Mutating a minibinder against a CopG family transcriptional regulator

The target was a protein from Alphaproteobacteria annotated as a CopG family transcriptional regulator. Its binding site consisted of several loops and the beginning of a helix.

Target sequence: MSRRPFAFALAGGFLALSSVAWAAEDNTITVYKSPWCGCCELWTEAVEAAGYKVAVHDMEDLSSIKAQAGIPDDMQACHTAVTGGDRKYIIEGHVPLEAVEKMLSERPDIRGIAVPGMPQGSLGMGDDPTAQYTVYTLGQNPADPPVPYLETGQ

Starting minibinder, 94 residues: GAEKIERFLGLDLEQFLYYNRQFLAAETREETEEYALAMVGFLSDRISTDPDLKARFSEPIRRSYRAIKRVLRDTGDAAEVERVFERFYEEVLQ

Modelled complex:
Amino acid sequence: MSRRPFAFALAGGFLALSSVAWAAEDNTITVYKSPWCGCCELWTEAVEAAGYKVAVHDMEDLSSIKAQAGIPDDMQACHTAVTGGDRKYIIEGHVPLEAVEKMLSERPDIRGIAVPGMPQGSLGMGDDPTAQYTVYTLGQNPADPPVPYLETGQ
Amino acid sequence: GAEKIERFLGLDLEQFLYYNRQFLAAETREETEEYALAMVGFLSDRISTDPDLKARFSEPIRRSYRAIKRVLRDTGDAAEVERVFERFYEEVLQ
């Protein structure tokens, strides 16, 4: 009764630390919104509750941010978000978590995704899983037309 | 009420009135909050996109948003939230 093998328990702890650091960089979302946009706040809260690290920048005029992001007029919504990490993506408007997770998993060669306007039942607008609306891509070339990325409520 | 505010502000009648009905029919604190804040989202977006409405109604909508957030945090009482909307409508329509 004089020996206790003990080597295995310590290796698991170091892997957990590595995962936390990597997730924090890829899990950051910066949200630009009006301070009194209730639906934008609900979207932001849902994204944070899903485990993303959210930084909020309240401003009363988003036109400069949307112009810098190259968001077409017909794709604009009430808030604009940008993901962190090495590959930054634009998230324009009430984009469902399914589409955000799909984009971040696939890492497509696009600038981002958009849900124009405030579609009924979208995330922050009632979050109805049966609601039907389209998530569009924002192409790397701003002159390229938006392309359907995900159809909701199927 | 909500029908007159739609015409006065030029909101999408079907969308805004749908959210008003869902708010009035809400059975939980979470539903009350969700539909109330969606309604504020419609109002604030419409007000912010028209320079005349923005000049006239930015302060009323800011005040209403703060009051709604306070009620939702303190009590979650849907009737109190409804009274905030009614006061906003009266202020805009006078």
């Amino acid at each position: 009764m004089s020996r206790r093998p003990f080597a295995f328990a310590l290796a698991g702890g170091f892997l957990a630390l590595s995962s936390v650091a990597w997730a924090a960089e890829d899990n950051t979302i910066t949200v630009y919104k009006s301070p009194w946009c209730g639906c934008c706040e609900l979207w932001t809260e849902a994204v944070e509750a899903a485990g993303y690290k959210v930084a909020v920048h309240d401003m009363e005029d988003l036109s400069s941010i949307k112009a810098q992001a190259g968001i077409p007029d017909d794709m604009q919504a009430c808030h604009t978000a940008v993901t962190g990490g090495d590959r930054k993506y634009i998230i324009e408007g009430h984009v469902p978590l399914e589409a955000v997770e799909k984009m971040l998993s696939e890492r497509p060669d696009i600038r981002g995704i958009a849900v124009p306007g405030m579609p009924q039942g979208s995330l922050g607008m009632g979050d109805d899983p049966t609601a039907q609306y389209t998530v569009y891509t924002l192409g790397q070339n701003p002159a390229d037309p938006p392309v359907p990325y995900l159809e909701t409520g199927q | 009420g909500a029908e007159k505010i739609e015409r006065f502000l030029g909101l999408d009648l079907e969308q805004f009135l749908y959210y008003n009905r869902q708010f009035l029919a809400a059975e939980t604190r979470e539903e009350t909050e969700e539909y109330a804040l969606a309604m504020v989202g419609f109002l604030s977006d419409r007000i912010s996109t028209d320079p005349d409405l923005k000049a006239r109604f930015s302060e009323p909508i800011r005040r209403s948003y703060r009051a709604i957030k306070r009620v939702l945090r303190d009590t979650g009482d849907a009737a109190e939230v409804e009274r905030v909307f009614e006061r906003f409508y009266e202020e805009v329509l006078q």

On the target, the site included the stretch from Ser34 to Leu42, nearby Glu60, and a loop running from Met118 to Gly126. The binder faced it with helices 2, 3 and 4. All structures and binding outcomes described here were computed, not measured. Each variant was made from the best design so far, called the baseline, and compared with it.

1. Binder Leu37, in helix 3, was mutated to Gln. The leucine had rested against target Gly38 and Leu42, with a backbone-to-backbone hydrogen bond to Cys39. Predicted binding moved sharply downward, and Leu37 was kept. The variant could not be placed reliably on the target, so its contacts were unknown. A polar amide was probably a poor substitute for a hydrocarbon beside target Leu42.

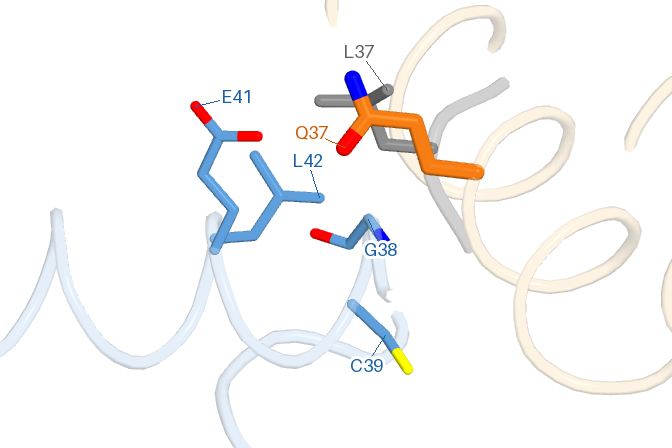
Binder Leu37 (gray) to Gln (orange), with target Gly38, Cys39, Glu41 and Leu42 (blue). In every panel, a dashed line is a polar contact in that particular model; some don't hold up in repeat predictions, and the text doesn't count them.

2. Binder Gln15, a helix 2 residue that grazed target Gln120, was changed to Glu. The mutation was predicted to be a setback and was dropped. No dependable model of the complex emerged, so contacts could not explain the result, although the added negative charge may have been unfavorable beside this loop.

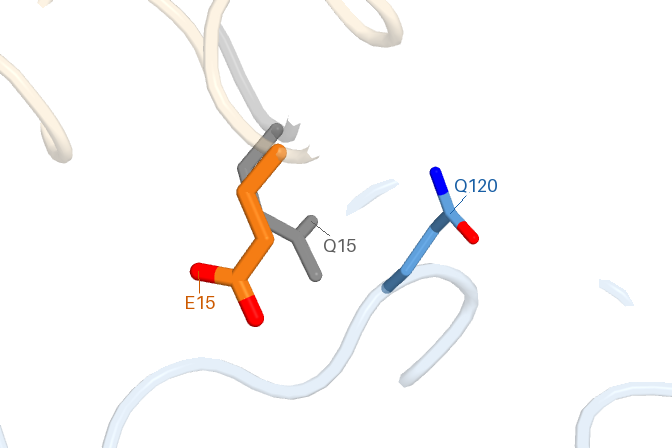
Binder Gln15 to Glu, with target Gln120.

3. Binder Ala38, in helix 3, was mutated to Ile. Its methyl group had only just reached target Cys39, Leu42, Gly124 and Met125. Incorporating isoleucine was predicted to boost affinity greatly, and the variant became the baseline. Ile38 nestled against target Leu42 and Met125, while binder Glu34 lost its close contact with target Gly126. The larger side chain probably filled a hydrophobic space between the target's helix and loop that alanine had left open.

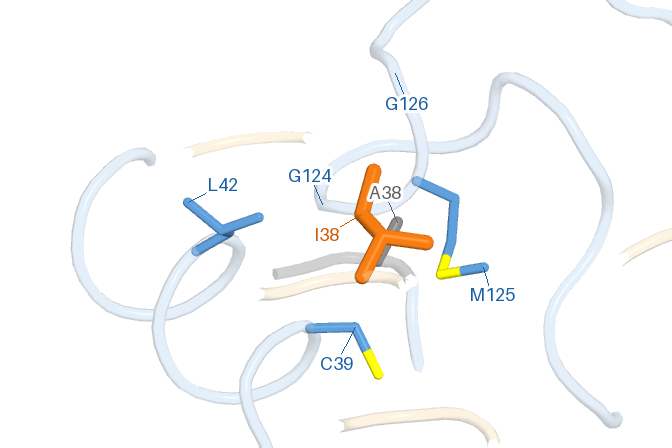
Binder Ala38 to Ile, with target Cys39, Leu42, Gly124, Met125 and Gly126.

4. Two helix 3 mutations were combined, Val40 to Asn and Ser44 to His. In the baseline, the valine lightly touched target Trp36 and Gly38, and the serine brushed Ser34, Trp36 and Cys37. The pair was expected to leave the binder better able to bind, and both were carried forward. Asn40 hydrogen-bonded to the backbone of target Trp36 and Gly38, while His44 hydrogen-bonded to Ser34 and lay against Trp36 and Cys37. Replacing glancing contacts with well-placed polar groups probably helped, but neither mutation could be credited separately.

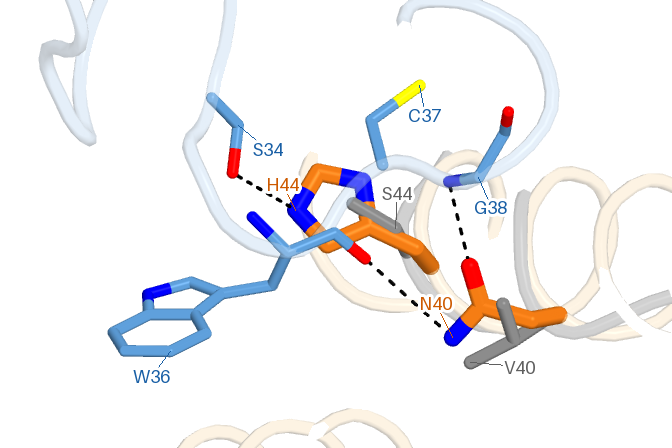
Binder Val40 to Asn and Ser44 to His, with target Ser34, Trp36, Cys37 and Gly38.

5. Binder Phe42 to Ile, in helix 3, was paired with Asp74 to Glu, in helix 4. The phenylalanine had packed against target Met118 and Met125, whereas the aspartate had no lasting contact. Carrying both mutations, the binder formed a predicted interaction that roughly matched that of the baseline, which was retained. Ile42 packed against Met125 alone, and Glu74 found no steady partner. The contact between position 42 and target Met118 appeared dispensable.

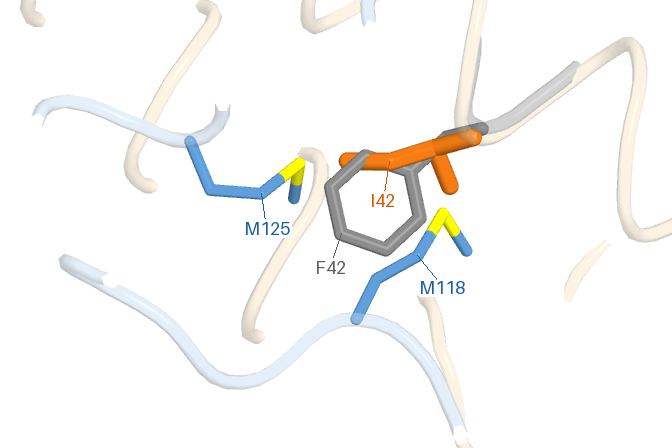
Binder Phe42 to Ile, with target Met118 and Met125.

6. Binder Arg62, in helix 4, was mutated to Val. The arginine had lain against target Trp36 and formed a salt bridge with Glu60. Predicted binding remained comparable, and the baseline stood. Val62 preserved the tryptophan contact but had no charge to pair with the glutamate. The salt bridge apparently contributed little, as is common when water competes for the charged groups.

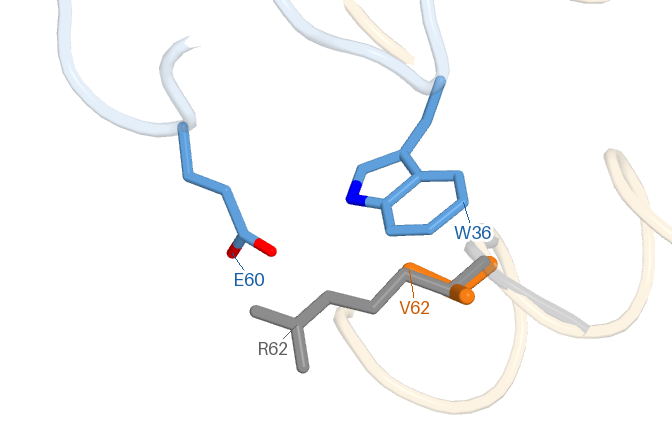
Binder Arg62 to Val, with target Trp36 and Glu60.

7. Binder Gly41 to Phe, in helix 3, was combined with Arg62 to Val. The glycine had made faint contact with target Gly38, Cys39 and Met118, and the arginine had engaged Trp36 and Glu60. The predicted direction for binding was steeply downward, and the variant was discarded. Phe41 pressed against target Cys37, Cys39, Cys78 and Met118, and Val62 still met Trp36. However, binder Leu37 lost its backbone hydrogen bond to target Cys39, and binder Tyr19 lost its contacts with target Gln120 and Gly121. Because Val62 alone had been tolerated, the phenylalanine was the likely cause, its ring perhaps wedging the two surfaces apart.

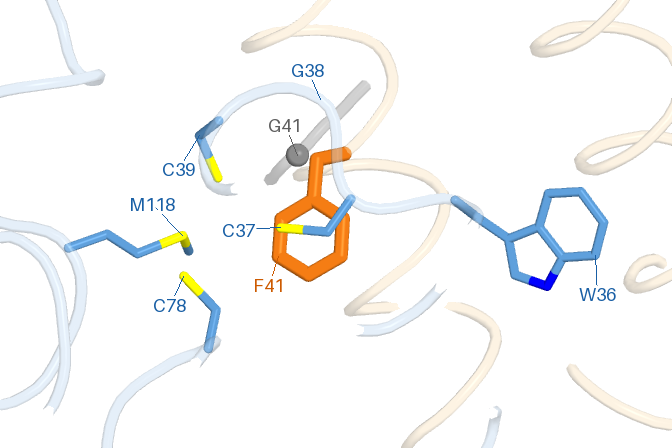
Binder Gly41 to Phe, with target Trp36, Cys37, Gly38, Cys39, Cys78 and Met118.

8. Binder Phe42, whose ring met target Met118 and Met125, was changed to Leu. The prediction suggested a wash, so Phe42 stayed. Leucine reached both methionines. Together with the isoleucine in variant 5, this suggested that these flexible side chains could accommodate several hydrophobic shapes and did not require an aromatic ring.

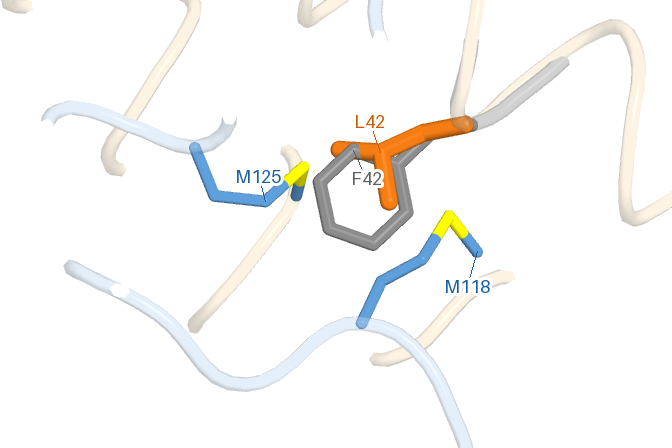
Binder Phe42 to Leu, with target Met118 and Met125.

9. Gly1 to Met, at the binder's amino terminus, accompanied Arg66 to Glu in helix 4. The glycine had no persistent contact, while the arginine leaned on target Trp36. Incorporating the pair was not expected to alter affinity appreciably, and neither was kept. Met1 made no stable contact, and Glu66 only skimmed Trp36. Binder Arg62 lost its salt bridge to target Glu60, and binder Glu33 came near the like charge of target Glu41, but binder His44 gained packing against target Ser34. These shifts were presumably small or offsetting.

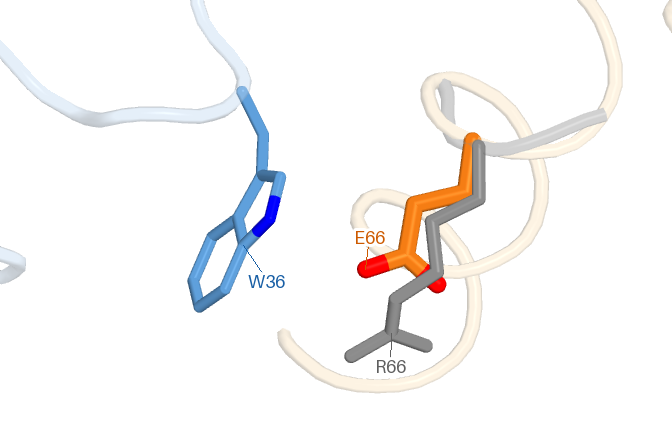
Binder Arg66 to Glu, with target Trp36.

10. Binder Tyr18, which lay against target Gln120 from helix 2, was mutated to Met. The variant was predicted to be about as able to bind as the baseline, which stayed in place. Met18 maintained the contact with Gln120, although its neighbor Tyr19 no longer packed against that residue. Position 18 seemed to need neither the ring nor the hydroxyl of tyrosine.

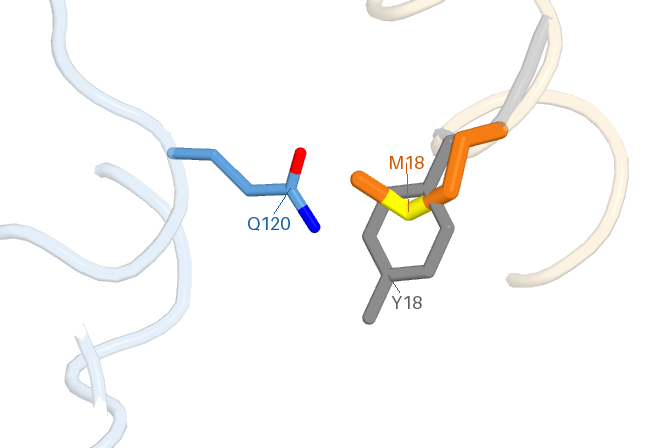
Binder Tyr18 to Met, with target Gln120.

11. Binder Arg66, resting on target Trp36, was changed to Leu. With this mutation, the modelled interaction was about as strong as that of the baseline, and Arg66 was retained. Leu66 also packed against the tryptophan. As in variant 9, binder His44 gained packing with target Ser34, and binder Arg62 lost its salt bridge. A positive charge at position 66 therefore appeared unnecessary.

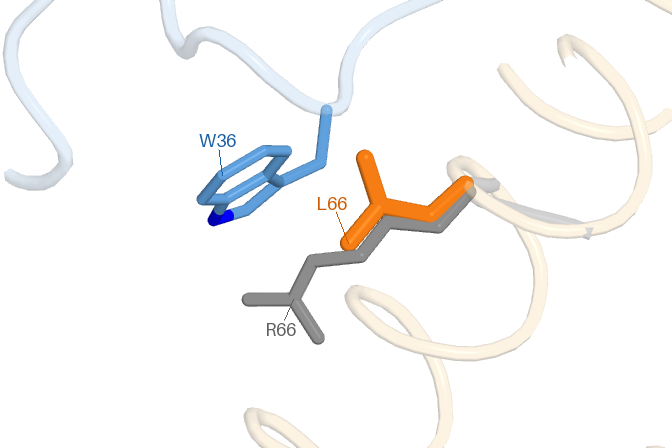
Binder Arg66 to Leu, with target Trp36.

12. Binder Leu37 to Gln was combined with His44 to Leu. The leucine had contacted target Gly38, Cys39 and Leu42, and the histidine Ser34, Trp36 and Cys37. Predicted binding deteriorated, and the baseline was unchanged. Gln37 kept the leucine's contacts and added hydrogen bonds to target Glu41 and the backbone of Gly38. Leu44 still packed against Trp36 and Cys37 but could not hydrogen-bond to Ser34. That lost bond, the cost of stripping water from the glutamine, or both may have outweighed the new hydrogen bonds. Variant 1 cast suspicion on the glutamine, though in a different baseline.

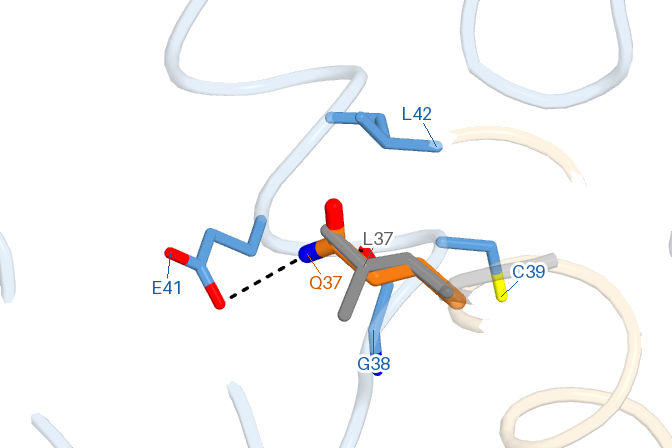
Binder Leu37 to Gln, with target Gly38, Cys39, Glu41 and Leu42.

13. Binder Arg62, the partner of target Trp36 and Glu60, was mutated to Leu. Computed binding shifted downward, and the mutation was set aside. Leu62 kept the tryptophan contact without the salt bridge, but so had the tolerated valine. The cause more plausibly lay elsewhere: binder Asn40 lost its hydrogen bond to the backbone of target Trp36, and binder Arg66 stopped packing against that residue. Binder Gln15 also lost a hydrogen bond to target Met118. Leucine's shape may have disturbed the fit around the tryptophan.

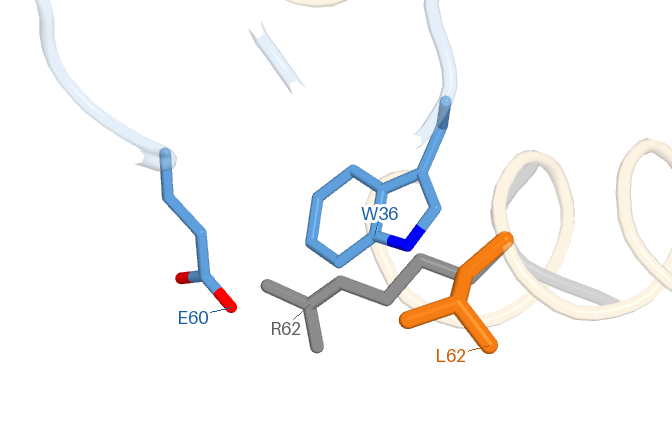
Binder Arg62 to Leu, with target Trp36 and Glu60.

14. Binder Glu34, in helix 3, was changed to Gln. It had made only marginal contact with target Leu42 and Gly126. The mutation was predicted to be roughly neutral and was not adopted. Gln34 brushed the same residues and also target Asp127. At such a peripheral position, removing the charge seemed to matter little.

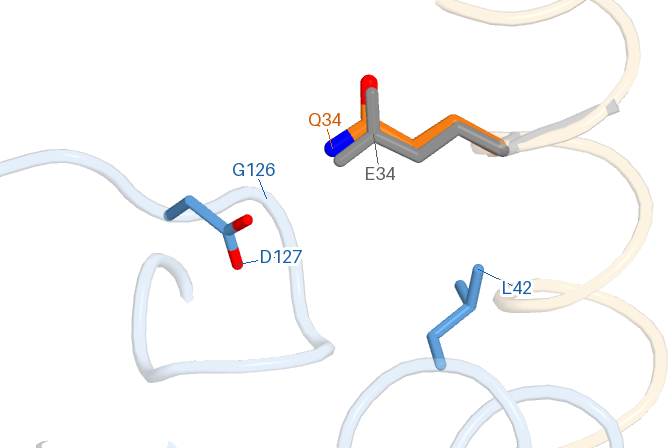
Binder Glu34 to Gln, with target Leu42, Gly126 and Asp127.

15. Binder Arg62, which touched target Trp36 and paired with Glu60, was mutated to Lys. Incorporating lysine was predicted to leave affinity essentially unaltered, and the baseline was kept. Lys62 reproduced both contacts, as suited another long, positively charged side chain. Binder Gln15 again lost its hydrogen bond to target Met118, so that loss alone was unlikely to explain variant 13.

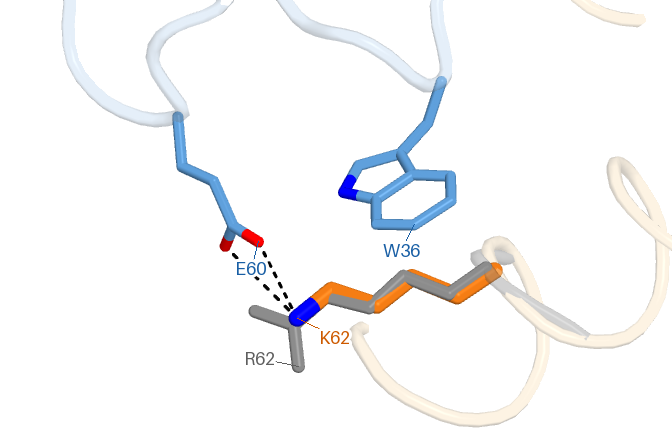
Binder Arg62 to Lys, with target Trp36 and Glu60.

16. Binder Gln15 to Glu was made in the current baseline, where the glutamine packed against target Gln120 and hydrogen-bonded to the backbone of Met118. The variant was expected to bind about as well as the baseline and did not replace it. Glu15 touched both residues only lightly. The same mutation had lowered predicted binding in variant 2, so the mutations since adopted in helix 3 may have made the interface less dependent on this position.

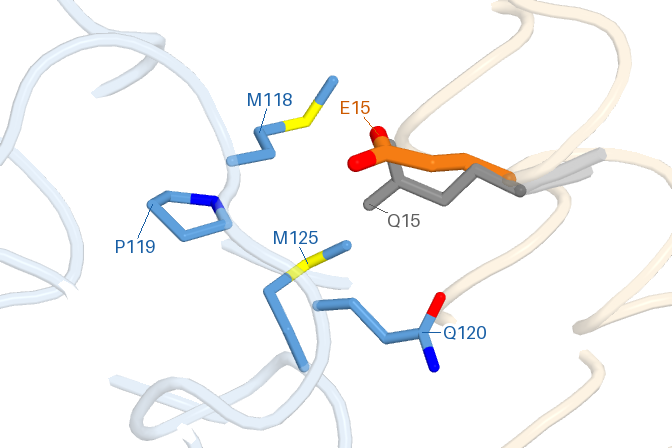
Binder Gln15 to Glu, with target Met118, Pro119, Gln120 and Met125.

17. Binder Ala2 to Leu, in helix 1, was paired with Phe42 to Ile. The alanine had no regular contact with the target, while the phenylalanine met target Met118 and Met125. Computed binding remained comparable, and neither mutation was retained. Leu2 did not engage the target steadily, and Ile42 packed against Met125 only. As in variant 5, a smaller hydrophobic residue seemed sufficient at position 42.

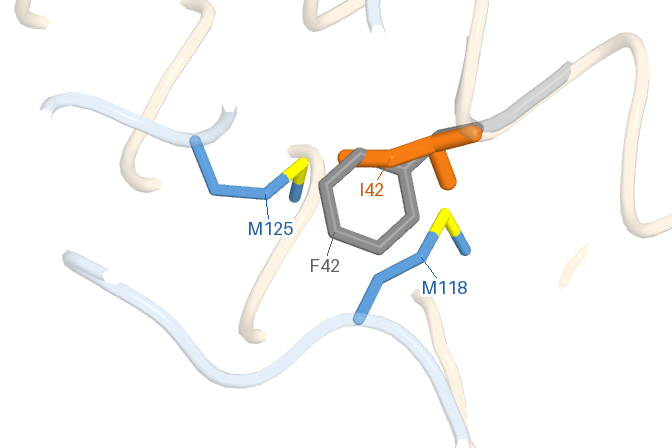
Binder Phe42 to Ile, with target Met118 and Met125.

The best design overall was variant 4, which carried Ala38 to Ile, Val40 to Asn and Ser44 to His. It was predicted to bind far better than the starting design, and its interface was modelled with confidence.

Final sequence: GAEKIERFLGLDLEQFLYYNRQFLAAETREETEEYALIMNGFLHDRISTDPDLKARFSEPIRRSYRAIKRVLRDTGDAAEVERVFERFYEEVLQ

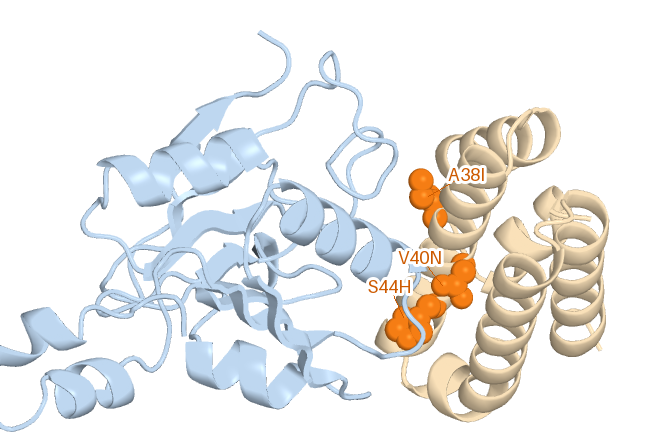
The final complex, with the target pale blue, the binder pale orange and side chains that differ from the start as orange spheres.

The predictions favored a binder whose helix 3 fitted closely against the target. Hydrophobic Leu37 and Ile38 together covered target Leu42 and Met125, with the isoleucine giving the largest predicted gain. Asn40 and His44, favored as a pair, supplied hydrogen bonds to target Ser34 and the backbone of Trp36 and Gly38. Glycine suited the apparently tight space at position 41, while position 42 accepted Phe, Leu or Ile. On the flanks, binder Tyr19 engaged the target loop around Met125, Tyr65 met target Trp36 and Glu41, and Lys69 paired with Glu41, although these three binder residues were never mutated.

Binder positions 18, 34 and 66 tolerated the substitutions tried, and position 62 accepted Arg, Lys or Val. The predictions disfavored polar Gln at 37, a bulky ring at 41, Leu at 62 and, in the starting design, Glu at 15. Added contacts did not by themselves improve predicted binding: the favored side chains matched the chemistry opposite them while preserving the backbone hydrogen bonds nearby.